Researcher: The target is an Imm1 family immunity protein from Streptomycetaceae, and the binder is a nanobody.

Target sequence: MAAYYRNEHGESPVALRSPADVDNLIDELLGDRSENVAVLHSLERPLMPAGVPDHELMVGADGGLRGGVLAFMDDGNFVSLGPGGGRGEVIYSIMGNVAEFPERSEIPIMLVRQAVKQFLSSAGKRPACIEWQVPEIW

Starting nanobody: EVQLVESGGGVVQPGRSLRLSCAASGFTFRFYYDHWVRQAPGKGLEWIGNILFESLTYYNPSLKSLVTISRDDSTNTLYLQMNSLRAEDTAIYYCARSRSVKLDPDYWGKGTLVTVSS

This is the structural model for those sequences.
């Protein structure tokens, strides 16, 4: 799959091919709170007739929280669902931009890693190993 | 209020280049995909491409060698550079915003007309 999380990746995305590549990506996001979100596209899903991907998975990782977020978009719009009582503002950063996610979207980092590995192995299907919410406004 | 306003259209000779602009107001580009779409007279919509941030771009494969999409988040402006214009490039050009990489927009501009004519 292709990963975009730094400005230079627009022309030369990072290729992820193995579960170890996924863990390396997540470790890198955990290590830099100013750049802790990646956009992922499976290279195995057919492009839409207009030549655009028909899906994406966004992944955020917060080292202080030891957790992260996932957003999956295809014909639907899904965000990870964590336990209640989480923080009120779920804020991440990508390429100098604020990335705000819905309430209760944060899950343990081990589940973030597992979900991204499932996305890789399923060739771009929505991971089934976590719970999802359908946000009213996001 | 979210608005998208295209500009830079007009009559241009074949073989020339043209740069269109789309000024956004009421939102910042941030975590939105911005698209360029065109509609030739009597034809359906043709997706040209999109951009997220200032660097992540997708293009219609049939147009990829002829166009470049860029955006300047500091001025909240989206651009379409078109080169070696031909008569078949005559169309109304629209910008549009979507949350997703797909052309599934929640807001459209009014369009700007480009006429390629001798």
């Amino acid at each position: 799959m292709a990963a975009y999380y730094r400005n230079e990746h627009g022309e030369s995305p990072v290729a992820l091919r193995s579960p170890a590549d996924v863990d390396n990506l997540i470790d890198e996001l955990l290590g830099d709170r100013s750049e802790n979100v990646a956009v992922l596209h499976s290279l195995e899903r057919p492009l839409m007739p207009a030549g655009v991907p028909d899906h994406e998975l966004m992944v955020g990782a917060d080292g202080g929280l030891r957790g992260g977020v996932l957003a999956f978009m295809d014909d639907g719009n899904f965000v990870s669902l964590g336990p209640g009582g989480g923080r009120g503002e779920v804020i991440y950063s990508i390429m100098g931009n604020v990335a705000e996610f819905p309430e209760r979207s944060e899950i343990p980092i081990m589940l973030v890693r597992q979900a991204v590995k499932q996305f890789l192995s399923s060739a771009g299907k929505r991971p089934a190993c976590i719970e999802w919410q359908v946000p009213e406004i996001w | 209020e979210v608005q998208l306003v295209e500009s830079g259209g007009g009559v241009v000779q074949p073989g020339r280049s043209l740069r269109l602009s789309c000024a956004a107001s009421g939102f910042t580009f941030r975590f939105y995909y911005d698209h360029w779409v065109r509609q030739a007279p009597g034809k359906g919509l043709e997706w040209i491409g999109n951009i997220l941030f200032e660097s992540l771009t997708y293009y219609n494969p049939s147009l990829k060698s002829l166009v470049t999409i860029s955006r300047d988040d500091s001025t909240n402006t989206l651009y379409l550079q078109m080169n070696s214009l031909r008569a078949e490039d005559t169309a109304i050009y629209y910008c549009a915003r979507s949350r997703s990489v797909k052309l599934d927009p929640d807001y459209w501009g009014k369009g700007t007309l480009v006429t390629v004519s001798s």

Which part of the target is the site?

Modeller: It spans strand residues such as Y4, H41, E56, M58, I94 and N97, along with nearby loops, including L47 to H55, and the terminal W138. Numbering runs sequentially along each chain, without an antibody scheme. All structures and binding changes here are computational predictions, not observations.

Researcher: The first mutant is P105→A, in the binder's CDR3. What does the proline touch, and what happens without it?

Modeller: The starting design has no reliable placement on the target, so its contacts are unknown. Computed binding stays about level, and the start remains the parent, the design that replacements are made on. The mutant's placement is uncertain too.

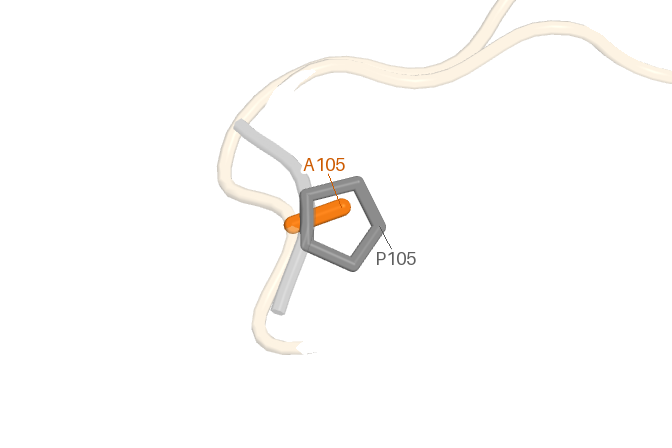
P105→A, with the old side chain gray and the new one orange; target residues, blue in close-ups, are too distant to appear here. Only one of the repeated predictions is pictured each time, with dashes for its possible hydrogen bonds; the description keeps to bonds found in a majority of the models.

Researcher: What about Y33→Q, in CDR1?

Modeller: The calculation disfavors it. Neither tyrosine nor glutamine has dependable contacts to explain why.

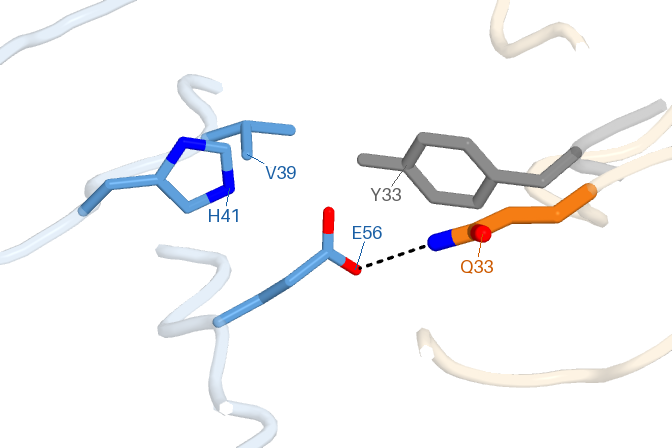
Y33→Q beside target V39, H41 and E56.

Researcher: In CDR2, Y58→D trades a ring with unknown partners for a short acid. How does that fare?

Modeller: Computed binding goes down. The nanobody still has no settled position, so the cause stays open.

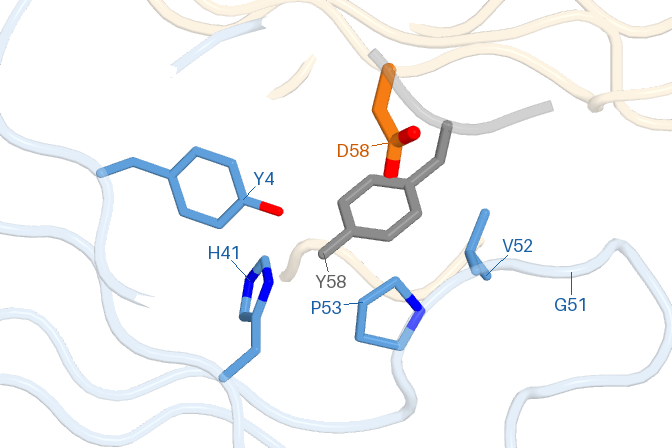
Y58→D with target Y4, H41, G51, V52 and P53.

Researcher: And N50→D, also in CDR2?

Modeller: It comes out behind in the prediction. Aspartate keeps roughly the shape of asparagine, so its charge may be responsible, but neither design offers trustworthy contacts to support that.

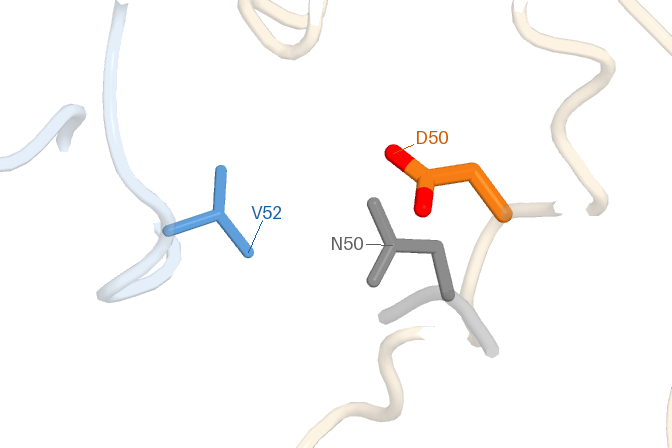
N50→D near target V52.

Researcher: Y33→F keeps the CDR1 ring and removes only its hydroxyl. What follows?

Modeller: This is expected to reduce affinity. Since glutamine and phenylalanine both trail tyrosine, the ring and hydroxyl may be needed together, though the docking is too uncertain to show it.

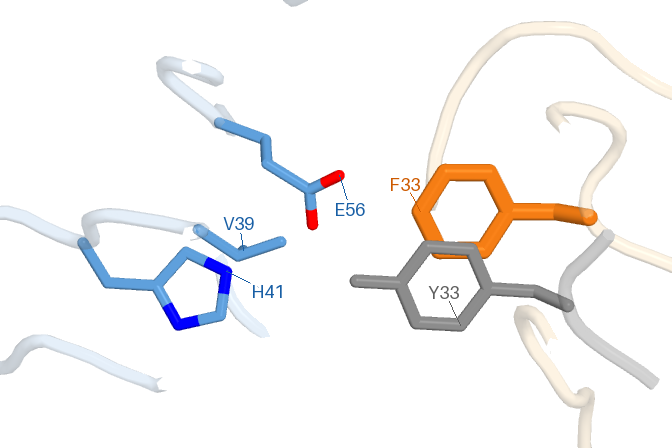
Y33→F alongside target V39, H41 and E56.

Researcher: F31→W enlarges another CDR1 aromatic whose contacts are undefined. Does it matter?

Modeller: The prediction is essentially a tie, and the parent keeps phenylalanine. The mutant does take a defined position, with tryptophan against target M58, A99 and F101, but reaching that hydrophobic patch brings no clear advantage.

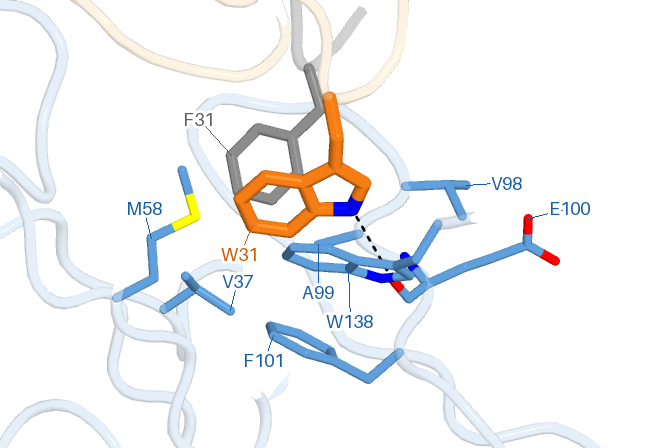
F31→W among target residues including M58, A99, F101 and W138.

Researcher: What does reversing a CDR3 charge with R99→D do?

Modeller: It is disfavored by the calculation. Neither design is placed securely enough to tie the loss to a target residue.

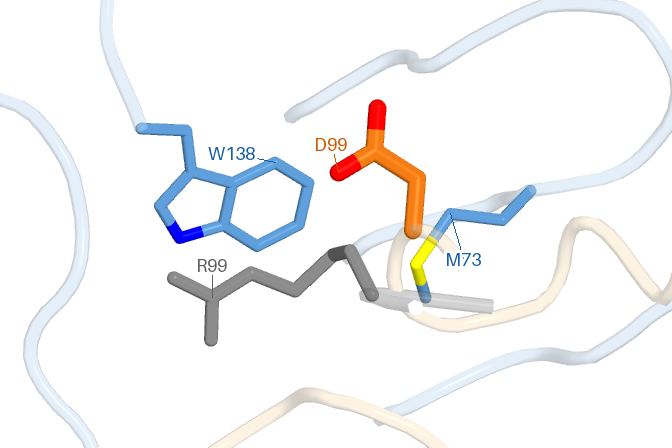
R99→D with target M73 and W138.

Researcher: Y58→S puts a small polar residue in place of the CDR2 tyrosine. How does it compare?

Modeller: It falls behind the parent, still the starting design, in the prediction. Its placement is unreliable and gives no structural explanation.

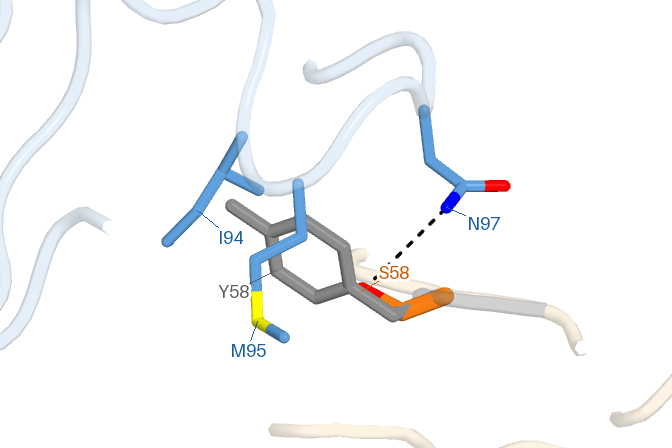
Y58→S, with the old binder laid onto the new pose, near target I94, M95 and N97.

Researcher: And Y58→W, with a larger ring system at that position?

Modeller: Computed binding goes up sharply, and this mutant becomes the parent. The nanobody now has a defined position, with tryptophan resting against target H41, L47 and P53. The broad indole probably covers these rings and the leucine better than tyrosine can, and the smaller aspartate and serine would offer even less surface.

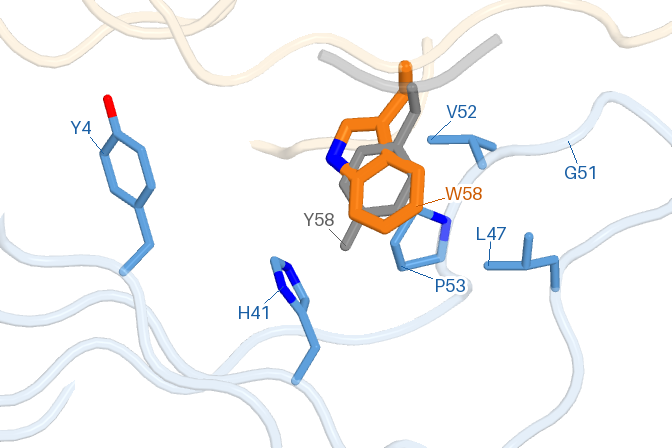
Y58→W with target Y4, H41, L47, G51, V52 and P53.

Researcher: In this parent, binder R99 lies against target W138. What happens with R99→S?

Modeller: The calculation strongly disfavors it, and the complex loses its defined arrangement. Arginine can lay its long chain and flat charged group along an aromatic ring. Serine, like aspartate, is presumably too short to do so.

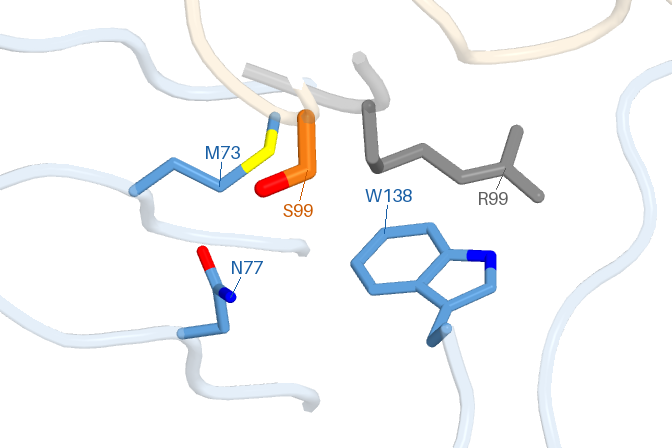
R99→S near target M73, N77 and W138.

Researcher: V101 in the binder's CDR3 touches target P53 and E56. How does V101→I do?

Modeller: It is expected to lower affinity. Isoleucine touches target V52 and P53, leaving E56. Elsewhere, binder R99 gains contact with target M73, while binder S55 loses its hydrogen bond to target Y4. The added bulk may nudge the interface out of its previous fit.

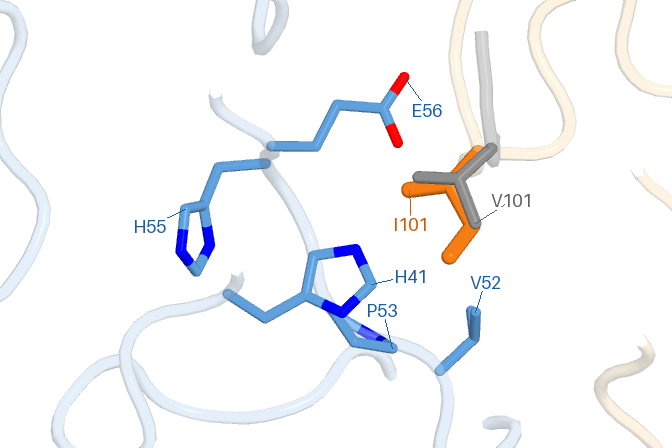
V101→I with target H41, V52, P53, H55 and E56.

Researcher: L52 in CDR2 only grazes target Y4 and V39. What about L52→D?

Modeller: Computed binding drops steeply, and the nanobody can no longer be placed reliably. One plausible cause is the cost of burying a charge near target V39 and the acidic E56. Leucine may also support its own loop, so light contact need not mean a position is free to change.

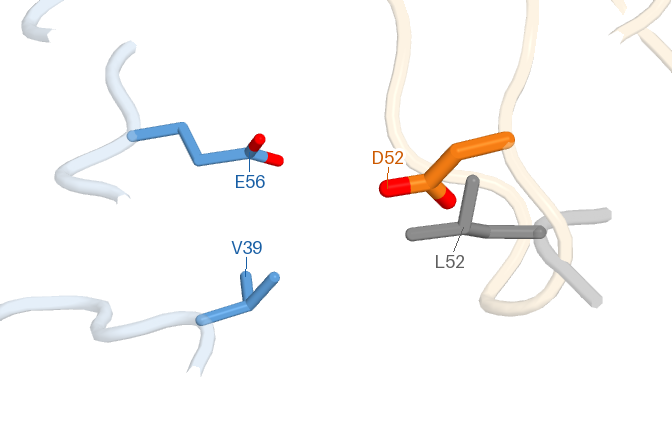
L52→D beside target V39 and E56.

Researcher: R99→K keeps the positive charge on the binder residue that meets target W138. What is the result?

Modeller: The mutant comes out behind in the prediction. Lysine still meets W138, binder R71 gains a hydrogen bond to target N97, and binder V101 swaps target E56 for V52. Charge and length alone seem insufficient; arginine's flat guanidinium group may suit the indole better.

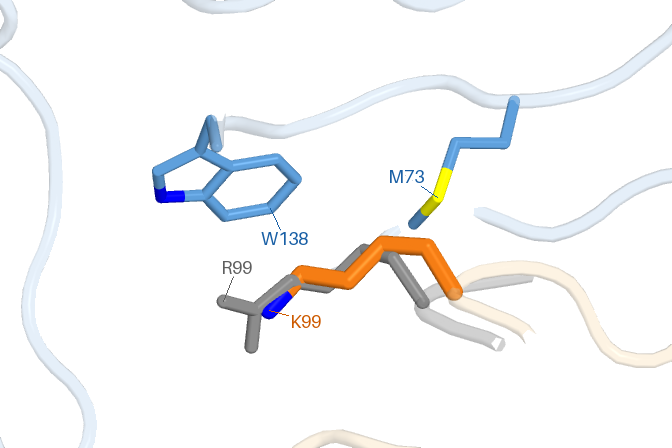
R99→K alongside target M73 and W138.

Researcher: R30 in CDR1 makes only glancing contact with target N97 and V98. How does R30→H fare?

Modeller: It is favored by the calculation and joins Y58→W in the parent. Histidine sits against target N97 and hydrogen-bonds to the backbone of V98. Binder V101 also gains contact with target V52 and a hydrogen bond from its own backbone to target E56. The compact ring probably fits this strand better than a long, flexible arginine.

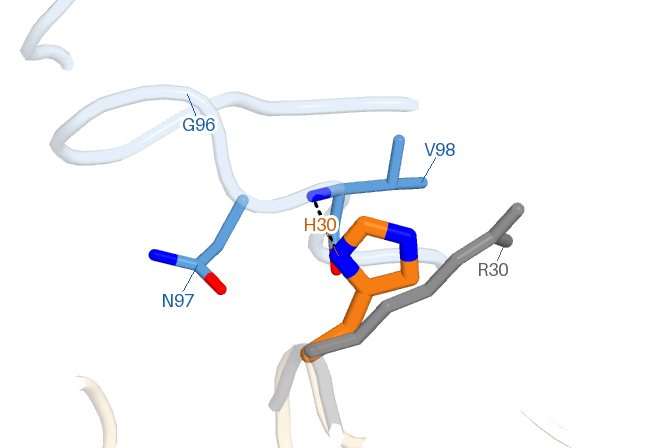
R30→H with target G96, N97 and V98.

Researcher: S55 in CDR2 nestles against target N7, hydrogen-bonding to its side chain and backbone and to target Y4. What does S55→I do?

Modeller: Computed binding goes down. Isoleucine touches target N7 and M95 but has no hydroxyl to make those bonds. Binder H30 also loses its hold on target N97 and V98, and binder V101 its backbone bond to target E56. Nonpolar contact apparently cannot repay the lost polar network.

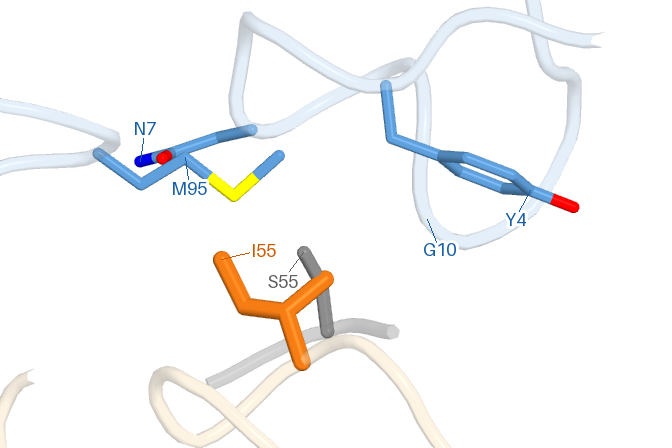
S55→I among target Y4, N7, G10 and M95.

Researcher: Binder F31 is surrounded by target M58, A99, F101 and W138. What if F31→Y adds a hydroxyl?

Modeller: That is expected to reduce affinity greatly. Tyrosine merely brushes target V98 and W138. Binder H30 loses its contacts with target N97 and V98, and binder S55 its bond to the target N7 backbone. Since the larger tryptophan is tolerated, albeit in the starting design, the likelier problem is a hydroxyl in a hydrophobic pocket rather than size alone.

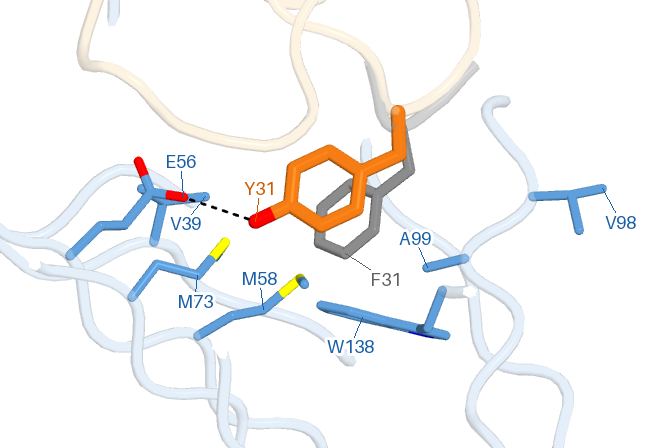
F31→Y with target residues including M58, V98, A99 and W138.

Researcher: F53 in CDR2 leans on target Y4 and I94. How does F53→E compare?

Modeller: It comes out ahead in the prediction and is carried into the parent. Glutamate lies along target I94 and M95 and hydrogen-bonds to N97, while binder F31 also reaches target I94. There are losses: the bonds from binder H30 to the target V98 backbone and from binder S55 to the target N7 side chain, and binder V101's contact with target V52. Glutamate may outweigh them by combining a nonpolar stem with a polar tip.

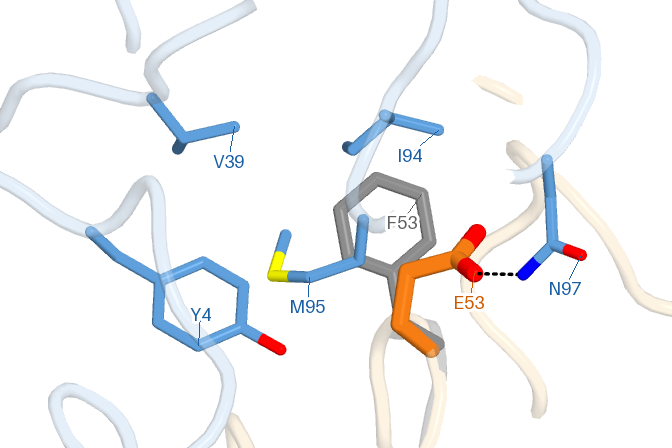
F53→E near target Y4, V39, I94, M95 and N97.

Researcher: Binder W58 contacts target H41, L47 and P53. What does restoring tyrosine with W58→Y do in this parent?

Modeller: The calculation disfavors it heavily, so tryptophan stays. Tyrosine still touches target H41 and P53, and adds a hydrogen bond to H41, but misses L47. That suggests broad hydrophobic coverage is worth more here than the added bond.

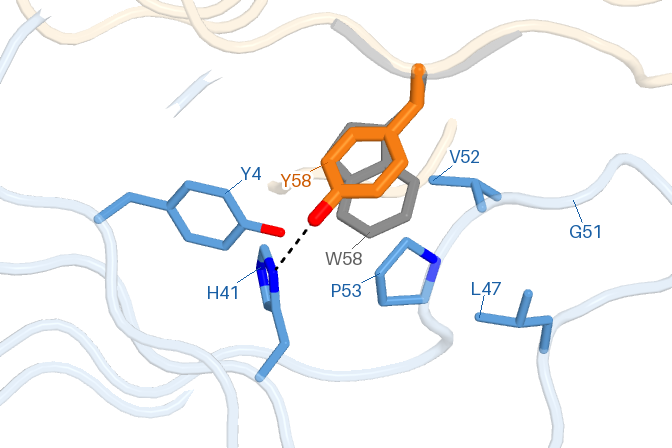
W58→Y beside target Y4, H41, L47, G51, V52 and P53.

Researcher: Which design is best overall?

Modeller: R30→H/F53→E/Y58→W comes out far ahead of the start in the prediction, though confidence in its modelled interface is only moderate.

Its sequence: EVQLVESGGGVVQPGRSLRLSCAASGFTFHFYYDHWVRQAPGKGLEWIGNILEESLTWYNPSLKSLVTISRDDSTNTLYLQMNSLRAEDTAIYYCARSRSVKLDPDYWGKGTLVTVSS

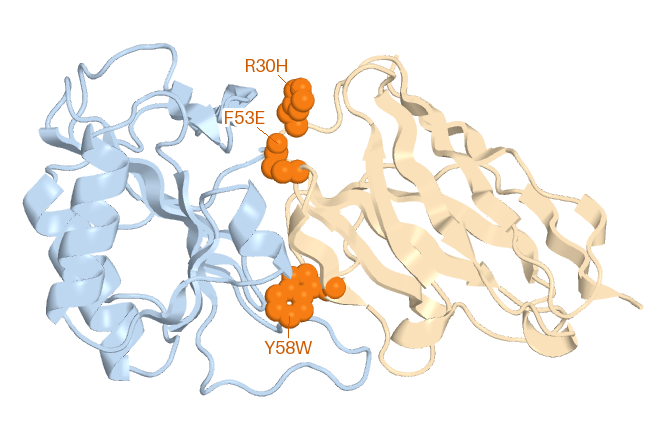
The whole final complex, with the target pale blue, the binder pale orange and the side chains of R30→H/F53→E/Y58→W as orange spheres.

Researcher: What does this target want from a binder?

Modeller: The predictions favor two aromatic anchors: tryptophan at binder position 58 against target H41, L47 and P53, and phenylalanine at 31 among target M58, I94, A99, F101 and W138. They also favor arginine at 99 against target W138, valine at 101 against target P53 and E56, and keeping leucine at 52.

Around these, they favor polar partners: binder H30 and E53 for target N97, binder S55 for target Y4 and N7, and binder Y33, which hydrogen-bonds to target E56 in the final model. That model also has binder K102 in a salt bridge with target D75 and framework W47 against target A50 and V52, though no mutant tests either.

The replacements to avoid most, by the calculation, are a smaller residue at binder position 58, tyrosine at 31, aspartate at 52 and a short side chain at 99. Aspartate at 50, isoleucine at 55 or 101, lysine at 99, and glutamine or phenylalanine at 33 are also predicted to weaken binding.